# Mutating a nanobody against a peptidase S26 domain

The target was a peptidase S26 domain-containing protein from Candidatus Woykebacteria.

Target sequence: MLPIKRFVVKGHSMEPLIKEGQGVLINRLAYLFSQPKVSDIVALNAPNIPSKLLLKRVEKVLKNNKYIVVGINKVDSTDSRKFGWVSSKDILGKIWLKY

Starting nanobody, numbered sequentially: EVQLQASGGGLVQPGGSLRLSCAASGIIVRNNLMSWYRQAPGKQREVVATINNNGETNYQDSVEGRFTISRDMAKNTVYLQMNSLKPEDTAVYFCNALVFSRLVRNYWGQGTQVTVSS

The two are predicted to dock like this:
């Protein structure tokens, strides 16, 4: 398993921070020994759409490895509004770099 | 305008029960993430119980099995049923709404004091 994964961003939910078409690098090992924190930008699988990858910001850390994630763009976001919350198993990694 | 009005606090003996209420206006509790937080003297505010838009619940380990978060859609109100209360549950309790509108915003109610003492 490679520790770094490249993604090209689709959609506008992370604008203006990350624009559609921008490349990002995801650290897939970021959470091996630590938990996601508020404000982390994470790559995750949508809980109801297993093949769909999303980039979202952690808004709240709940108990029992549950997290509220949100888009940054105010109008176009599929996030915890649609799927409630995500668990650690849904989180693939933390944004490391955008290019 | 969003308002959250928390009530139902008071003084109770160890082993007793209280039900906190959070009446919401300006939002629909079913559509948003609703939480109870508490802040004990000298400590940071911490999440106690959360209910999401899907009706799923999440609890702090120290209260699981004793506290129950619930919603009444007709009254647009969130409850925290607190049973088997212990002195360590003494705190100011706050209702919170995370609202997923055009902007993601946190709204806080006024605190309600819960004191567990003999």

All structures and effects on binding here were computed, and none was measured.

## E56K + N58Y + F100Q + L103G

This mutant was predicted to bind more avidly than the starting design, and it became the current lead.

The binder shifted on the target. In CDR2, K56 kept E56's contact with target W85 and added hydrogen bonds to the backbone of F83 and W85. Y58 retained a bond to the target's K63 backbone while settling against L62 and K66. In CDR3, Q100 traded phenylalanine's partly hydrophobic site for a more polar one, bonding to the target's S77 backbone. G103 only grazed target I72 to K74 and R81. The added backbone bonds may have helped, though no mutation could take sole credit.

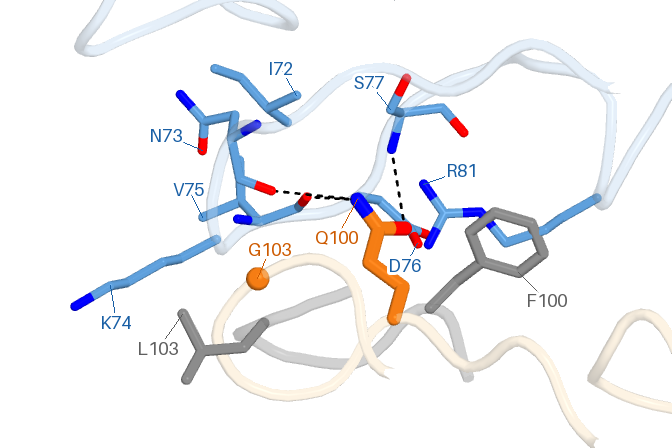
F100Q and L103G near target I72 to S77 and R81, with the old binder overlaid on the new pose, old side chains gray, new ones orange and target residues blue. Here and below, any dashes link polar atoms that lie close in one sampled model; only those that persist from model to model count as bonds in the text.

## N53E + N54E + V99Q

Predicted engagement of the target waned sharply, and the variant could not be placed reliably.

In the current lead, all three binder positions hydrogen-bonded to target R81 or K82. Glutamate might seem a natural partner for those basic residues, but N54 bonded to the target's backbone, and N53 and V99 used their own. Adding charge may have disturbed that close fit.

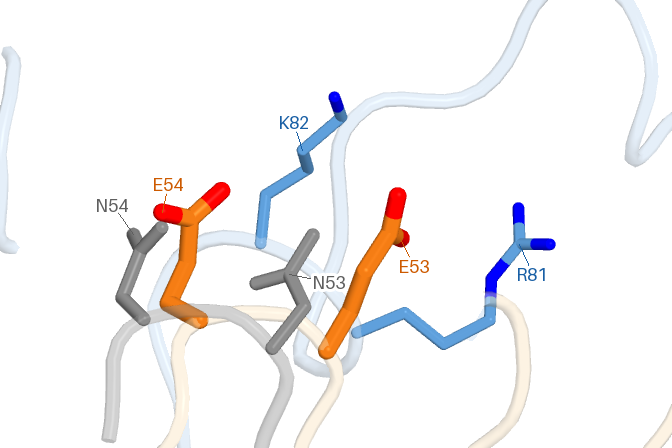
N53E and N54E beside target R81 and K82.

## N52D + N53E + N54E

The sequence containing these mutations was expected to bind far more loosely, with no dependable binding mode.

Binder N52 and N54 had both bonded to the target's K82 backbone. Unlike asparagine, acidic side chains normally cannot donate a hydrogen bond, and three in a row may also have repelled one another.

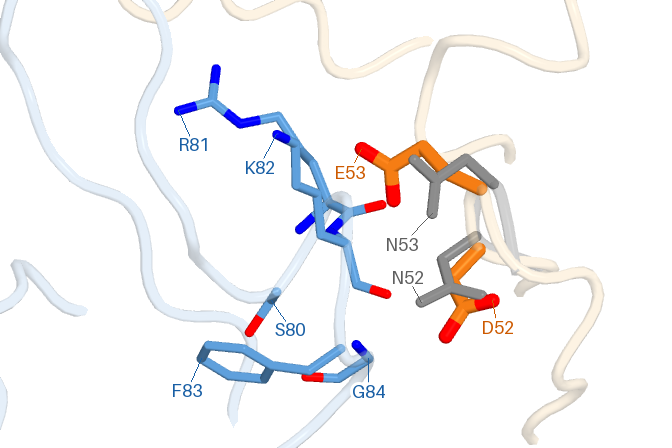
N52D and N53E, overlaid on the earlier pose, near target S80 to G84.

## Y58F + V99E + R102P

Carrying these mutations, the binder was predicted to bind less well than the current lead.

F58 still lay against target L62 and K66 but lost the bond to the K63 backbone, plausibly for want of tyrosine's hydroxyl. Binder Q100 also lost contact with target R81. E99 preserved its backbone bond to R81, and P102, like the arginine before it, only brushed target K74.

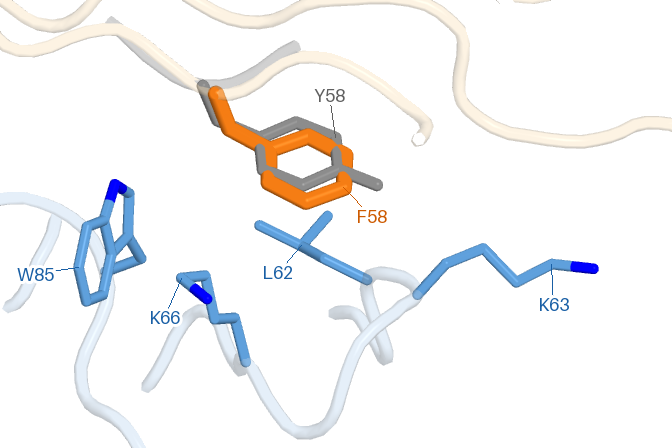
Y58F among target L62, K63, K66 and W85.

## N52Q + K56E + Q100F

If I had to sum up this prediction, it would be "much worse", and no convincing complex emerged.

Two mutations restored starting residues, removing K56, which bonded to the target's F83 and W85 backbone, and Q100, which bonded to that of S77. Q52 also lengthened a side chain already touching target G84, so crowding was another possibility.

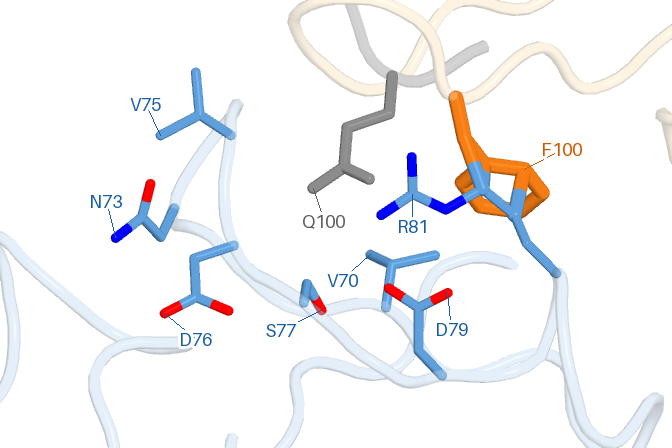
Q100F near target V75, D76, S77 and R81.

## N32Y + N52A + N54Q

This mutant was expected to bind more avidly and took over as the current lead.

A52 gave up asparagine's bond to the target's K82 backbone and only skimmed S80 to G84. Q54 replaced N54's bond with a backbone-to-backbone one and rested against K82, while binder K56 gained contact with target F83. In CDR1, Y32 just reached target R81, where N32 had made no lasting contact. The smaller residue at 52 perhaps let CDR2 seat more snugly.

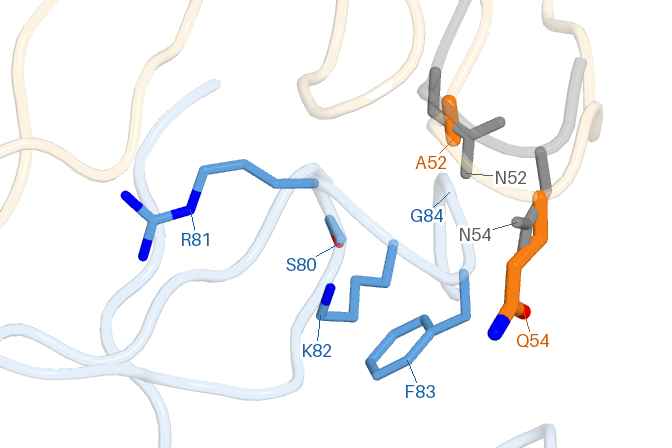
N52A and N54Q along target S80 to G84.

## I28T + V29S + V104G

Predicted engagement intensified, making this variant the current lead.

Binder positions 28 and 29 had no steady target contact before or after. G104 surrendered valine's contact with target V70 and lay lightly near G71 and R81. Binder N31 now met target R81 and K82, Q100 bonded to R81 and the backbone of N73 and V75, and G103 bonded to R57 and I72, although a few other contacts lapsed. A second glycine may have freed CDR3 to follow the target's loop.

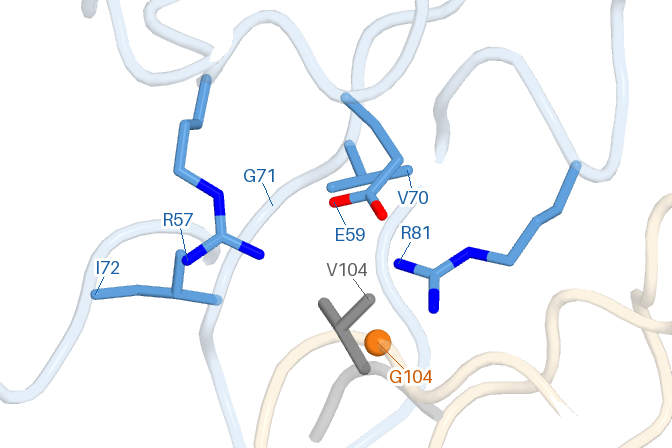
V104G near target V70, G71, I72 and R81.

## A52N + Q54G + Q100F + G104S

This sequence was computed to bind far more loosely.

N52 bonded to the target's S80 and K82 backbone, and S104 to G71 and R81. However, G54 lost its hold on target K82, F100 lay along N73 to D76 without glutamine's hydrogen bonds, and binder N31, L33 and L98 all lost contact with target R81. The new bonds apparently could not compensate.

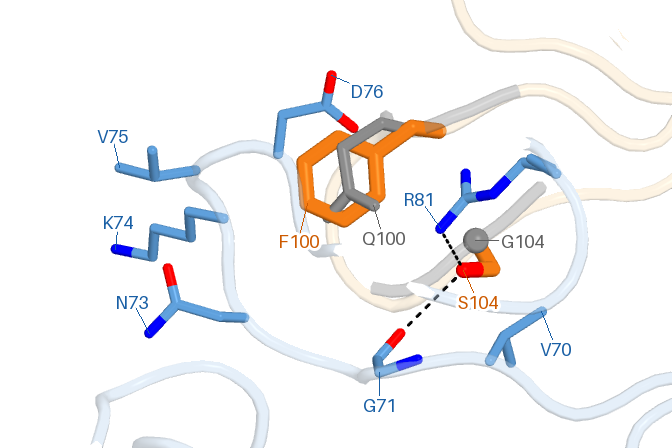
Q100F and G104S near target G71, N73 to D76 and R81.

## Y32T + K56I + T57K + L98D

With these mutations, the binder was greatly impaired in predicted binding and had no credible placement.

Binder K56 and T57 had both hydrogen-bonded to target W85, and L98 had rested against E59 and R81. Aspartate at 98 would bring a negative charge close to target E59, while isoleucine at 56 could offer no side-chain hydrogen bond. Either might have contributed.

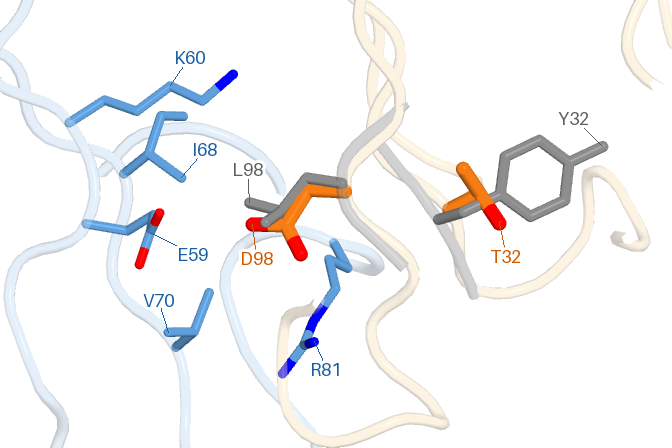
L98D and Y32T, overlaid on the earlier pose, with target E59, K60, I68, V70 and R81.

## N53W + K56W + Y58I

The computed verdict was "much worse".

The binder adopted a different orientation. W53 made no lasting contact, losing the backbone bond to target R81. W56 left target G84 and W85 for K60, L62 and I68, and I58 moved from L62 and K66 to E59. Hydrophobic bulk seemed a poor substitute for CDR2's hydrogen bonds.

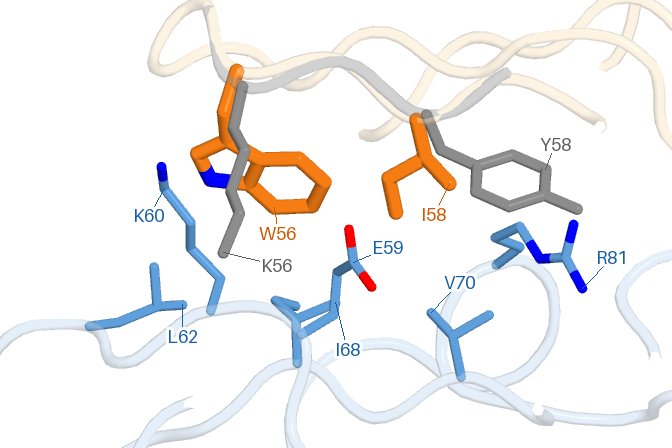
Y58I and K56W with target E59, K60, L62 and I68, the old binder overlaid on the new pose.

## L33E + N53E + T57Y + V99E

This mutant was predicted to bind far less avidly and found no settled position.

Binder L33, N53 and V99 had all contacted target R81, yet surrounding it with acids did not pay off. E33 would also put a charge against hydrophobic target I68, and Y57 added bulk where the binder's backbone had bonded to target W85.

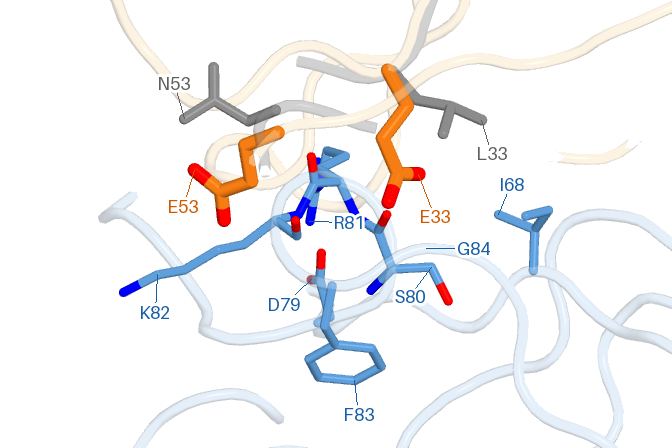
L33E and N53E, overlaid on the earlier pose, near target I68 and D79 to G84.

## Q54N + Y58N + Q100F + G103E

Modelled engagement fell steeply.

N54 kept the backbone pairing with target K82 and even added a bond. But N58 lost the target's K63 backbone bond and K66 contact, F100 again lacked glutamine's bonds, and E103 lost glycine's bonds to target R57 and I72. Those losses seemed the likelier cause.

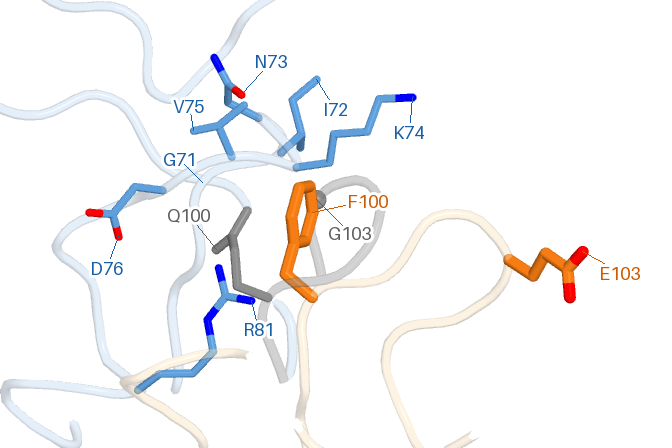
Q100F and G103E near target G71 to D76 and R81.

## R30K + G104D + N106R

This sequence was expected to bind much more loosely, and its placement was unresolved.

Binder R30 had made no regular target contact. N106 had hydrogen-bonded to target E59, and although arginine could pair with that acid, its length and the neighbouring target K60 may have worked against it. D104 added charge where glycine had sat near target G71.

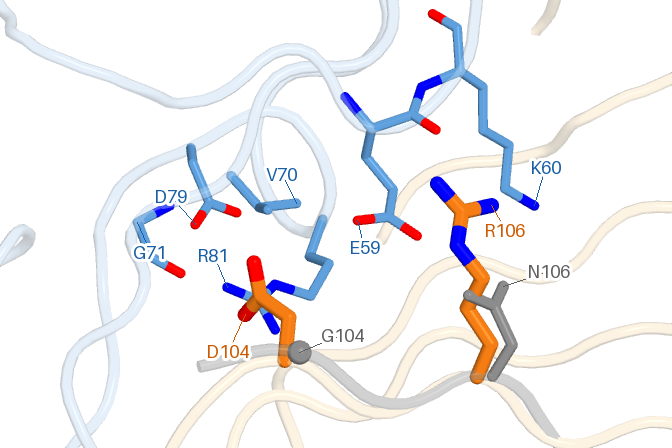
N106R and G104D, overlaid on the earlier pose, near target E59, K60, G71 and R81.

## T57Y + Y58V + Q100W

So mutated, the binder was predicted to be severely weakened, with no trustworthy complex.

Y57 enlarged a residue bonded to target W85. V58 was probably too short to span target L62 and K66 and could not replace tyrosine's hydroxyl. W100 put a large ring where glutamine had bonded to target N73, V75 and R81.

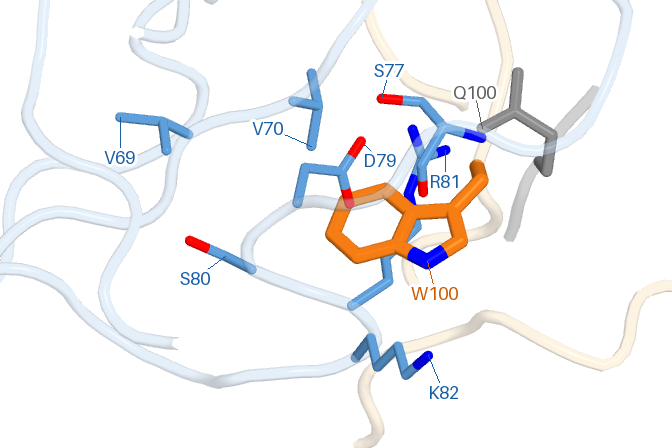
Q100W, overlaid on the earlier pose, near target V70, S77 and D79 to K82.

## Y58K + L98F + G104P

In short, the prediction was "far worse", without a well-defined binding mode.

K58 would set a positive charge beside target K63 and K66. F98 needed more room than leucine between target E59 and R81, and P104 would stiffen CDR3 near target G71. Their separate effects were unknown.

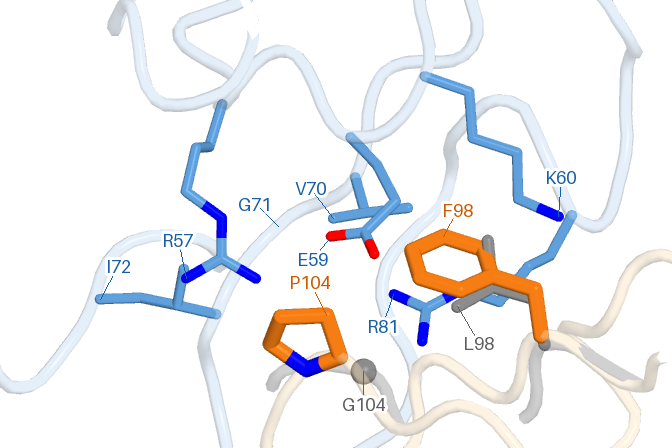
L98F and G104P, overlaid on the earlier pose, near target E59, V70, G71 and R81.

## L33Q + G103N + N106Q

This mutant was expected to bind much less avidly and could not be positioned with confidence.

Q33 put a polar group where leucine had met target I68 and R81. N103 added a side chain where glycine's backbone had bonded to target R57 and I72, and Q106 lengthened the partner of target E59, possibly spoiling that geometry.

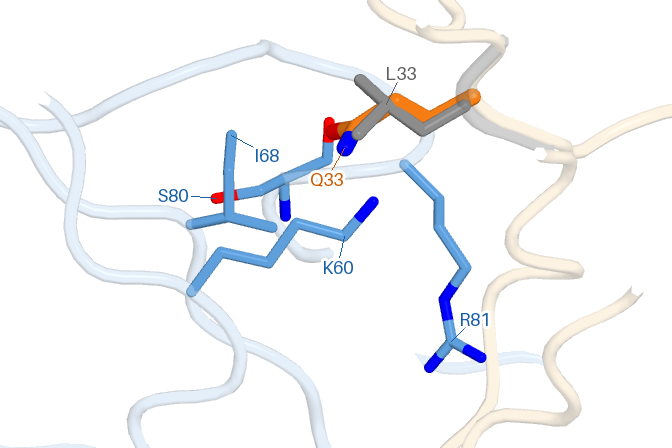
L33Q, overlaid on the earlier pose, near target K60, I68, S80 and R81.

## What the target wants

The best design carried I28T + V29S + N32Y + N52A + N54Q + E56K + N58Y + F100Q + L103G + V104G. It was predicted to bind far better than the start, with moderate confidence in its interface.

Final sequence: EVQLQASGGGLVQPGGSLRLSCAASGITSRNYLMSWYRQAPGKQREVVATIANQGKTYYQDSVEGRFTISRDMAKNTVYLQMNSLKPEDTAVYFCNALVQSRGGRNYWGQGTQVTVSS

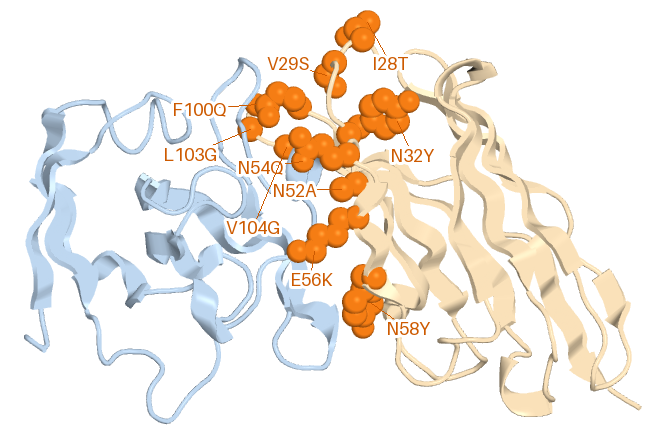
The final complex, with the target pale blue, the binder pale orange and side chains that differ from the start as orange spheres.

The predictions favored a binder that hydrogen-bonds to the target's backbone and surrounds target R81 with uncharged residues. In CDR2, that meant a small residue at 52, N53 and Q54 paired with target R81 and K82, K56 and T57 along W85, and Y58 with a ring for L62 and K66 and a hydroxyl for K63.

In CDR3, they favored V99 bonding through its backbone to target R81, a polar Q100 reaching N73, V75 and R81, and glycines at 103 and 104. Leucines at 33 and 98 supplied nonpolar contact, while binder Y37 and N96 held target K60 and N106 held E59.

The combinations to avoid put acids around target R81 and K82, aromatics at binder position 100, or side chains back at 103 and 104, or replaced Y58. Since mutations always came in groups, these preferences remain inferences.